# Mutating a helical minibinder against a bacterial PAS domain

The target is a PAS domain-containing protein from an Anaerolineae bacterium.

Target sequence: MTHKADLLTSFFDNADAVMYMKDGQGHFIMVNRRAAELAGLSQEELVGKTSYDLVPKDEADRVSAVDQKVRETRAPLNFKDKLTLPSGEVTLLDHKFPVSIDGYPNAIGGIAIVISE

Starting design: MRRLTRDDLKTMIRAFEAILRHLERARDAGPSPALDARVERYRDYLRVLRALEAEAEAERRAA

Co-folded model of the target and the binder:
């Protein structure tokens, strides 16, 4: 188990996908290295922030509405959007899903890839 | 960083499967070497994650 946990942590931080978890209020609670790179922050800096800290309000409103739909339906969904991140404009295909984490009701997770633009 | 659990493995596998289906559809609609490479990369990610899941499941049953 410890060796597998180390491998999973290494995979999480070194995959070319963006990976994250958010609490029920939209604060990042876990992010991988790729997520931090796109945000233009360290992983430590990104934890605790929301989409409103990273993209313009209208973009953050769209992200929050999709996150809320995942919470309400308790089902995964795919979300494709063009976002204005500090690192530049990107188009993400984001697979969002509900997660069960003790102490974090209505948490969601996501795995996203940058698609060309 | 928070420790990843066996349930996290299952969730990651499902998410990477959804992404792979998208990439395969994109590749089929407009093939390119870049898309071919990305499809293979995500197939490789799934192979690793499934092997870890199978190993964890075998250890659970043996206990």

The 63-residue binder lays two helices against the target. Helix 1 crosses the target's sheet at His95, Phe97, Ile111 and Ile113. Helix 2 runs from the target's Asp16 loop along the helix bearing Phe11, Leu8 and Lys4, while the binder's N-terminal tail reaches the target's Met30 and Ile101. Every structure and binding outcome here is computed, not measured.

## 1. Leu9Ile

Leu9, in binder helix 1, only grazes the target's Leu8. What Leu9Ile produces is essentially unaltered predicted binding, so the starting design remains the current lead. Isoleucine grazes the same residue, and such a marginal contact probably cannot distinguish the isomers.

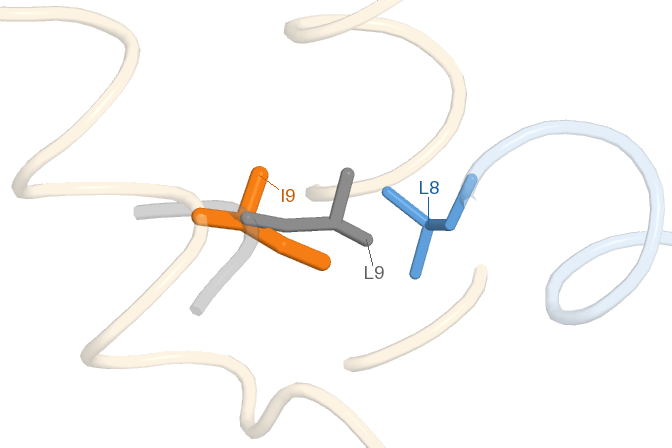
Leu9Ile beside the target's Leu8, with the old side chain gray, the new one orange and target residues blue. The close-ups each come from a single predicted structure, whose polar contacts are dashed; the text counts only contacts that most of the models share.

## 2. Ala18Asp

Ala18, in binder helix 1, rests against the target's His95. Should Ala18Asp be made, recognition is predicted to improve, and this mutant becomes the current lead. Aspartate keeps that contact and hydrogen-bonds to the target's His95 and Asn78, probably helping by satisfying polar groups that a methyl cannot. Elsewhere, binder His22 reaches the target's Ile115, while binder Arg41 loses its salt bridge to the target's Asp16.

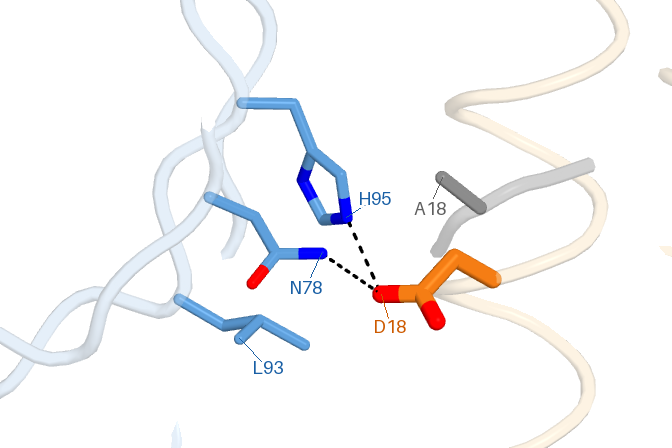
Ala18Asp with the target's Asn78, Leu93 and His95.

## 3. Tyr42Arg

Tyr42, in binder helix 2, lies against the target's Asp16 and Ile113, hydrogen-bonding to Asp16 and the Ala17 backbone. Predicted binding by the Tyr42Arg mutant trails the current lead badly, and tyrosine stays. No reliable pose emerges. Arginine could in principle pair with aspartate, but presumably cannot replace a rigid ring holding a hydroxyl in position.

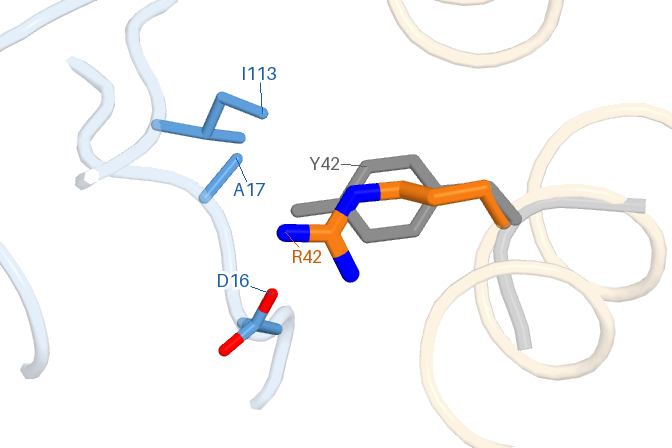
Tyr42Arg laid onto the earlier design's pose, with the target's Asp16, Ala17 and Ile113.

## 4. Val48Ala

Val48, in binder helix 2, makes no lasting contact with the target. Computed against the current lead, Val48Ala is flat for binding and is not kept. Alanine makes no lasting contact either, and binder His22 slips off the target's Ile115 at no evident cost.

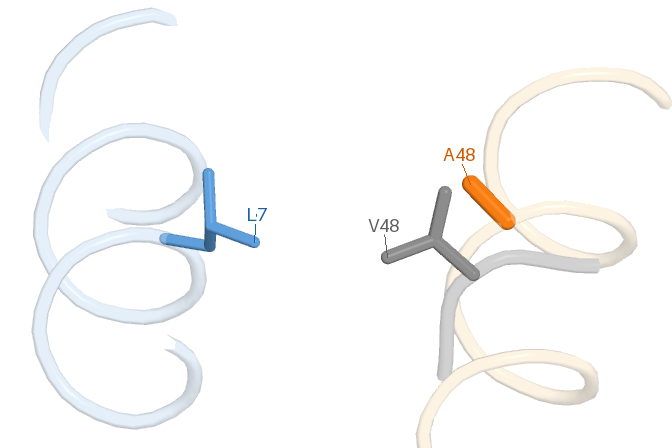
Val48Ala near the target's Leu7.

## 5. Tyr42Trp

Tyr42Trp enlarges the binder ring that meets the target's Asp16, Ala17 and Ile113. It seems to diminish predicted affinity sharply, and the lead stands. The mutant cannot be placed with confidence. Aromatic character alone appears insufficient, since the indole is bulkier and lacks the hydroxyl.

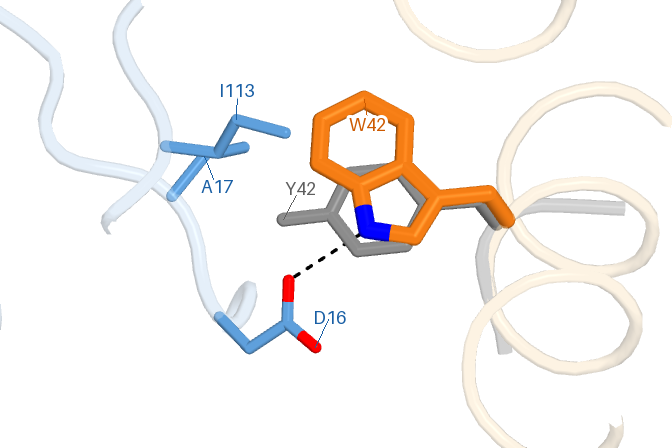
Tyr42Trp with the target's Asp16, Ala17 and Ile113.

## 6. Ile13Arg, Ala15Tyr, His22Ser and Arg38Leu

In binder helix 1, Ile13 has no regular target partner, Ala15 sits against the target's His95 and Ile111, and His22 touches its Leu93 and Ile115. Arg38, in binder helix 2, engages the target's Asp16, Ile113 and Val114 backbone. With all four mutated, modelled binding is far weaker than the current lead's, and none is kept. There is no trustworthy pose. Crowding at position 15 or the lost Arg38 salt bridge could be responsible, but no mutation is isolated.

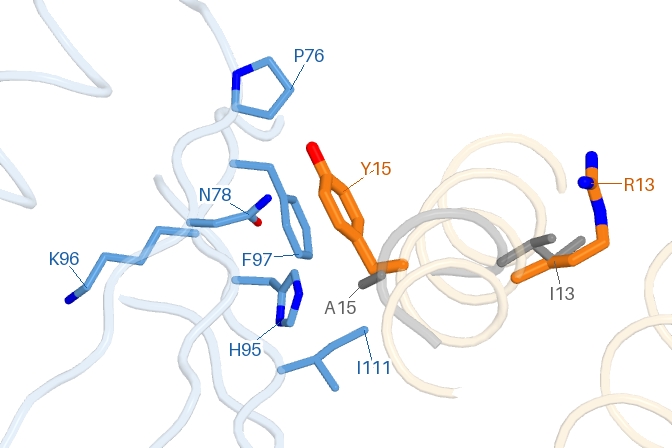
Ala15Tyr and Ile13Arg with the target's Asn78, His95, Phe97 and Ile111.

## 7. Thr11Ile

Thr11, in binder helix 1, leans on the target's Phe97. Thr11Ile produces about the same predicted binding, leaving the lead unchanged. Isoleucine meets the same ring, and binder Arg41 regains its salt bridge to the target's Asp16. Extra hydrophobicity with little extra reach apparently buys nothing.

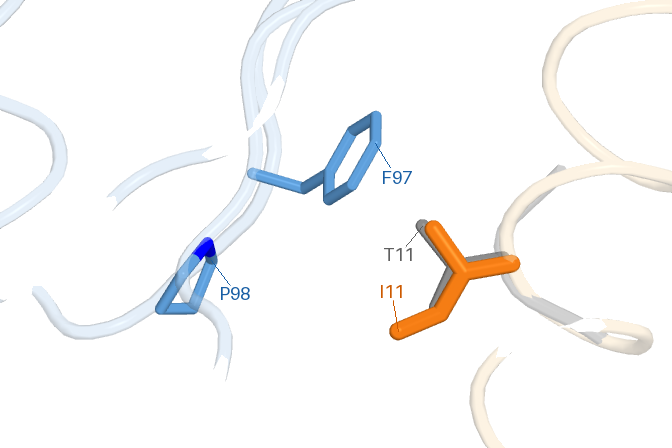
Thr11Ile with the target's Phe97 and Pro98.

## 8. Met1Ile, Tyr42His, Leu49Tyr and Leu52Ile

The binder's Met1 touches the target's Phe12 and Met30. In binder helix 2, Tyr42 holds the target's Asp16 loop, Leu49 meets its Phe11, and Leu52 its Lys4 and Leu7. Should all four mutations be made, recognition is expected to deteriorate severely, so the lead stands. No dependable pose is found. Tyr42His is a natural suspect given the earlier replacements there, though the others may contribute.

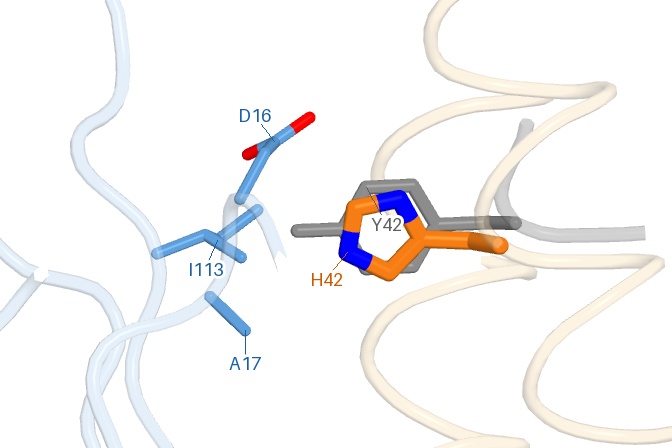
Tyr42His with the target's Asp16, Ala17 and Ile113.

## 9. Thr11Tyr

Binder Thr11 still contacts only the target's Phe97. Predicted binding by the Thr11Tyr mutant far surpasses that of the current lead, which it replaces. The ring spans the target's Pro76, Phe97 and Pro98. Binder Met12 also meets Phe97, and binder Asp8 contacts the target's Val99 and hydrogen-bonds to its Ser100 backbone. Binder Asp18 loses the target's Asn78, and binder Arg38 loses Ile113 and Val114. Aromatic faces sit well against prolines, so the gain probably reflects a reach and flatness that isoleucine lacks.

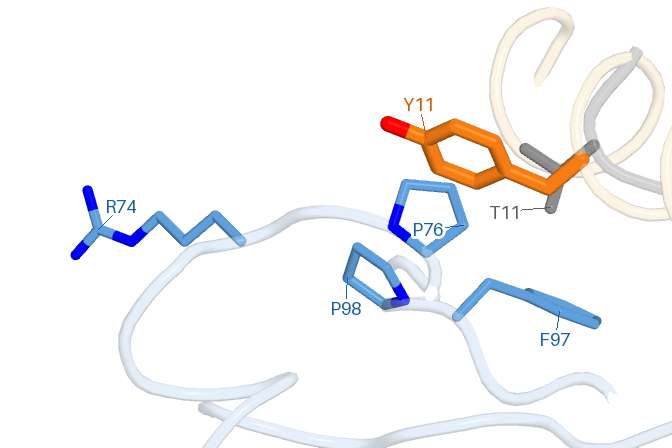
Thr11Tyr with the target's Arg74, Pro76, Phe97 and Pro98.

## 10. His22Tyr, Leu52Phe, Ala58Arg and Arg60Glu

Binder His22 touches the target's Leu93 and Ile115, and binder Leu52 now touches only its Lys4. Ala58 and Arg60, late in binder helix 2, have no stable target partners. Computed against the current lead, this combination is positive for binding, and all four mutations carry forward. Tyr22 adds the target's Ile113, Phe52 adds its Leu7 and Leu8, and binder Val48 now meets its Phe11. Arg58 and Glu60 stay unengaged. Larger rings covering hydrophobic surface are a plausible explanation, but no single mutation can be credited.

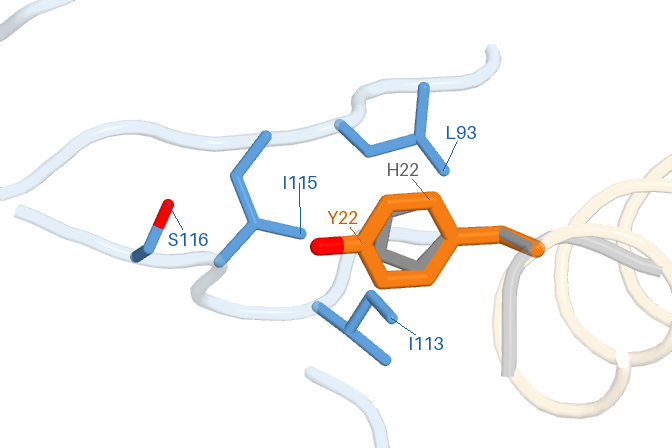
His22Tyr with the target's Leu93, Ile113, Ile115 and Ser116.

## 11. Ala26Arg

Ala26, in binder helix 1, lies clear of the target. Ala26Arg seems to leave predicted affinity intact and is not adopted. Even the long arginine finds no partner, which probably explains the indifference.

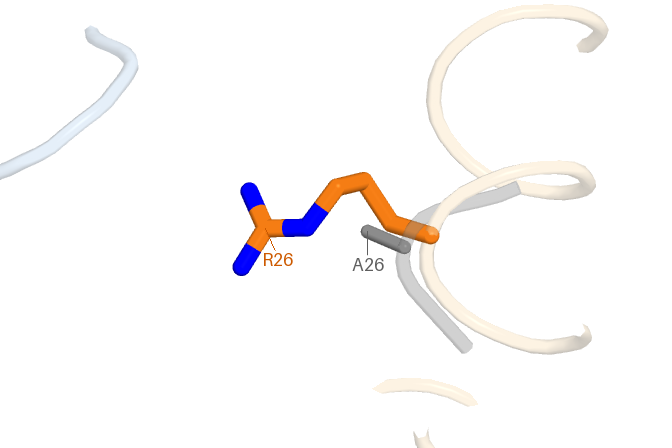
Ala26Arg, with no target residue close enough to draw.

## 12. Phe16Trp, Asp18Val, Phe52Tyr and Glu55Lys

Binder Phe16 nestles among the target's Phe11, Ala17, Met19 and Ile111, and binder Asp18 hydrogen-bonds to its His95. Binder Phe52 covers the target's Lys4, Leu7 and Leu8, with binder Glu55 also against Lys4. For the combined mutant, modelled binding is much weaker than the current lead's, and it is dropped. No convincing pose results. Tryptophan may overfill its pocket, valine forfeits a hydrogen bond, and lysine may repel the target's Lys4, but these effects cannot be separated.

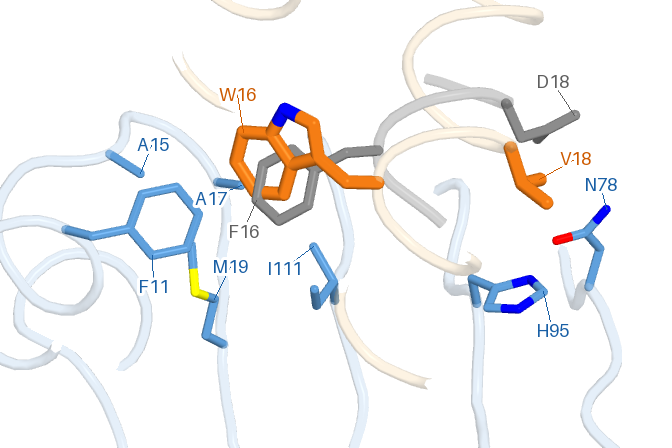
Phe16Trp and Asp18Val with the target's Phe11, Met19, His95 and Ile111.

## 13. Leu49Ile

Leu49, in binder helix 2, rests on the target's Phe11. What Leu49Ile produces is much the same predicted binding, so leucine stays. Isoleucine keeps the contact, suggesting that either aliphatic shape suits this ring.

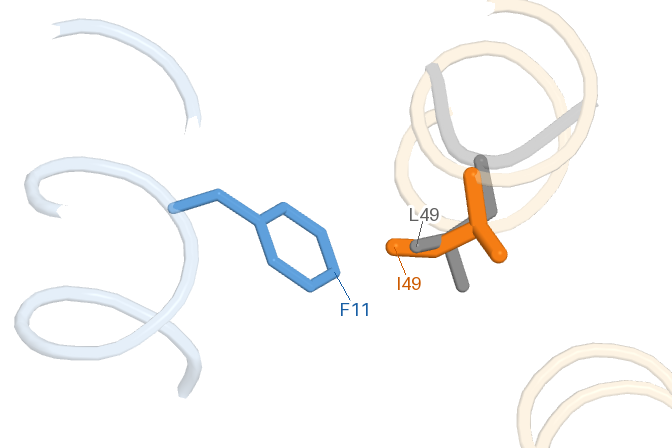
Leu49Ile against the target's Phe11.

## 14. Arg2Pro

Arg2, in the binder's tail, no longer holds its starting contacts with the target's Met30 and Ile101. Should Arg2Pro be made, recognition is predicted to improve, making this mutant the current lead. Proline settles against the target's Met21 and Ile101. Its compact nonpolar ring probably suits that patch better than a mobile, charged chain, and may also stiffen the tail.

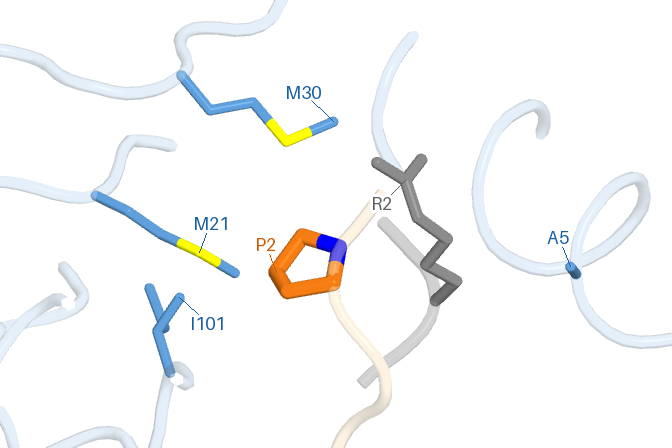
Arg2Pro with the target's Ala5, Met21, Met30 and Ile101.

## 15. Phe16Leu

Phe16, in binder helix 1, occupies the pocket formed by the target's Phe11, Ala17, Met19 and Ile111. Predicted binding by the Phe16Leu mutant resembles that of the current lead, which is retained. Leucine keeps Phe11 and Ile111 but gives up Ala17 and Met19, so those contacts may matter less.

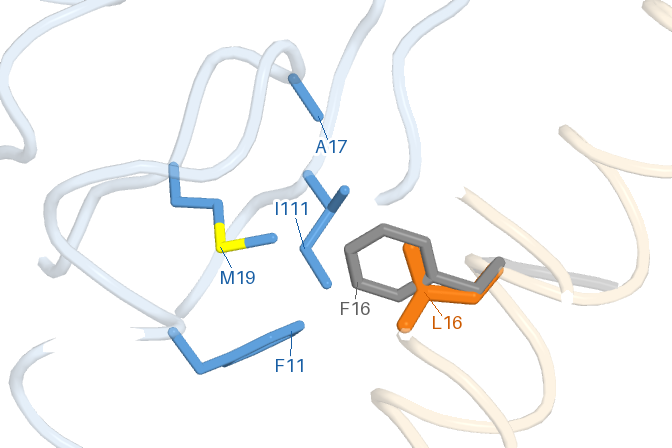
Phe16Leu with the target's Phe11, Ala17, Met19 and Ile111.

## 16. Leu23Phe

Leu23, in binder helix 1, just brushes the target's Ile113. Computed against the current lead, Leu23Phe is neutral for binding and is not carried forward. Phenylalanine meets Ile113 more fully, and the contacts do not explain why this brings no gain.

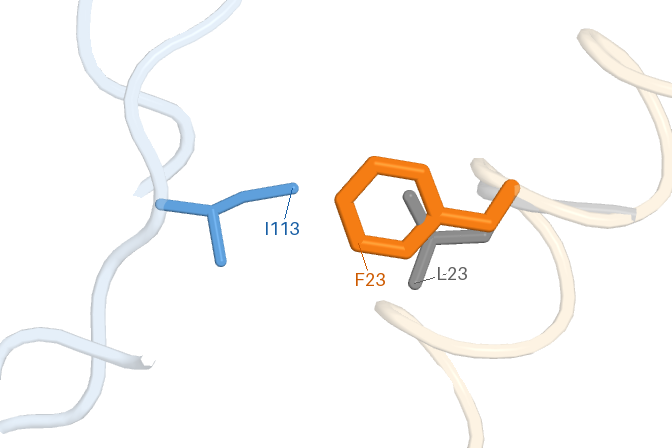
Leu23Phe against the target's Ile113.

## 17. Tyr45Phe

Tyr45, in binder helix 2, lies against the target's Phe11 and Ala15 and hydrogen-bonds to its Asp16 backbone. Tyr45Phe seems to diminish predicted affinity, so tyrosine stays. The ring keeps its packing but the hydrogen bond disappears, pointing to the hydroxyl as the useful difference.

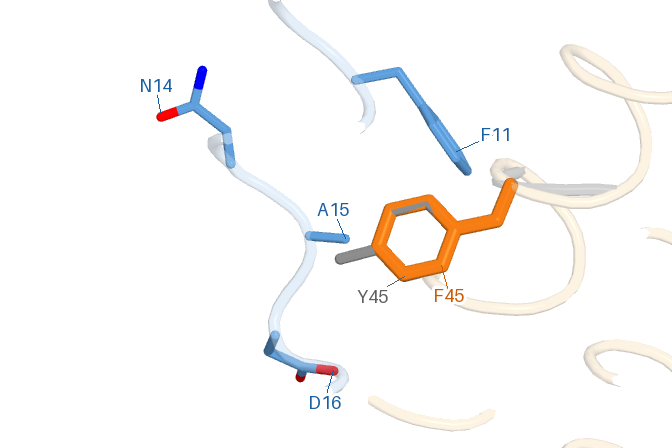
Tyr45Phe with the target's Phe11, Asn14, Ala15 and Asp16.

## The resulting design

The best design overall is the lead from mutant 14, carrying Arg2Pro, Thr11Tyr, Ala18Asp, His22Tyr, Leu52Phe, Ala58Arg and Arg60Glu. It is predicted to bind far better than the start, with a confidently modelled interface.

Final sequence: MPRLTRDDLKYMIRAFEDILRYLERARDAGPSPALDARVERYRDYLRVLRAFEAEAEREERAA

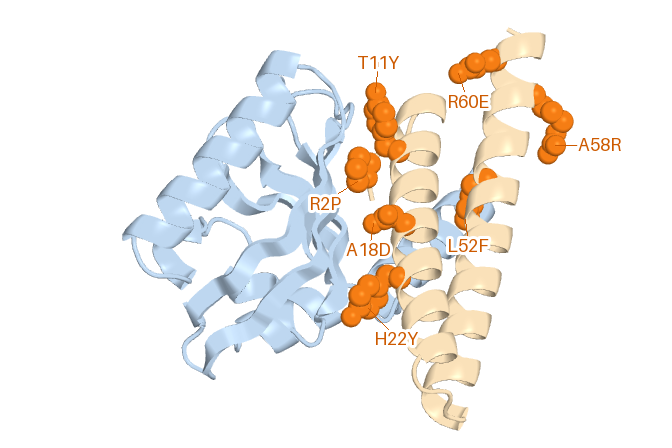
The final complex, with the target pale blue, the binder pale orange and side chains that differ from the start as orange spheres.

## What this target wants

On the target's sheet, the predictions favor tyrosine at binder position 11, spanning the target's Pro76, Phe97 and Pro98, and aspartate at 18, hydrogen-bonding to its His95. In the binder's tail they favor proline at 2, against the target's Met21 and Ile101.

At the target's Asp16 loop, they favor keeping binder Tyr42 and Tyr45, each combining ring packing with hydrogen bonding, while binder Arg38 and Arg41 supply salt bridges. Around the target's Phe11, hydrophobic side chains serve with some latitude: phenylalanine or leucine at binder position 16, leucine or isoleucine at 49. Binder Tyr22 and Phe52 extend hydrophobic coverage, though their support comes only from a combined mutant.

The predictions argue against replacing binder Tyr42 or removing the Tyr45 hydroxyl. Less certainly, they discourage added bulk at binder positions 15 and 16, and positive charge facing the target's Lys4, where binder Glu55 and Glu59 sit.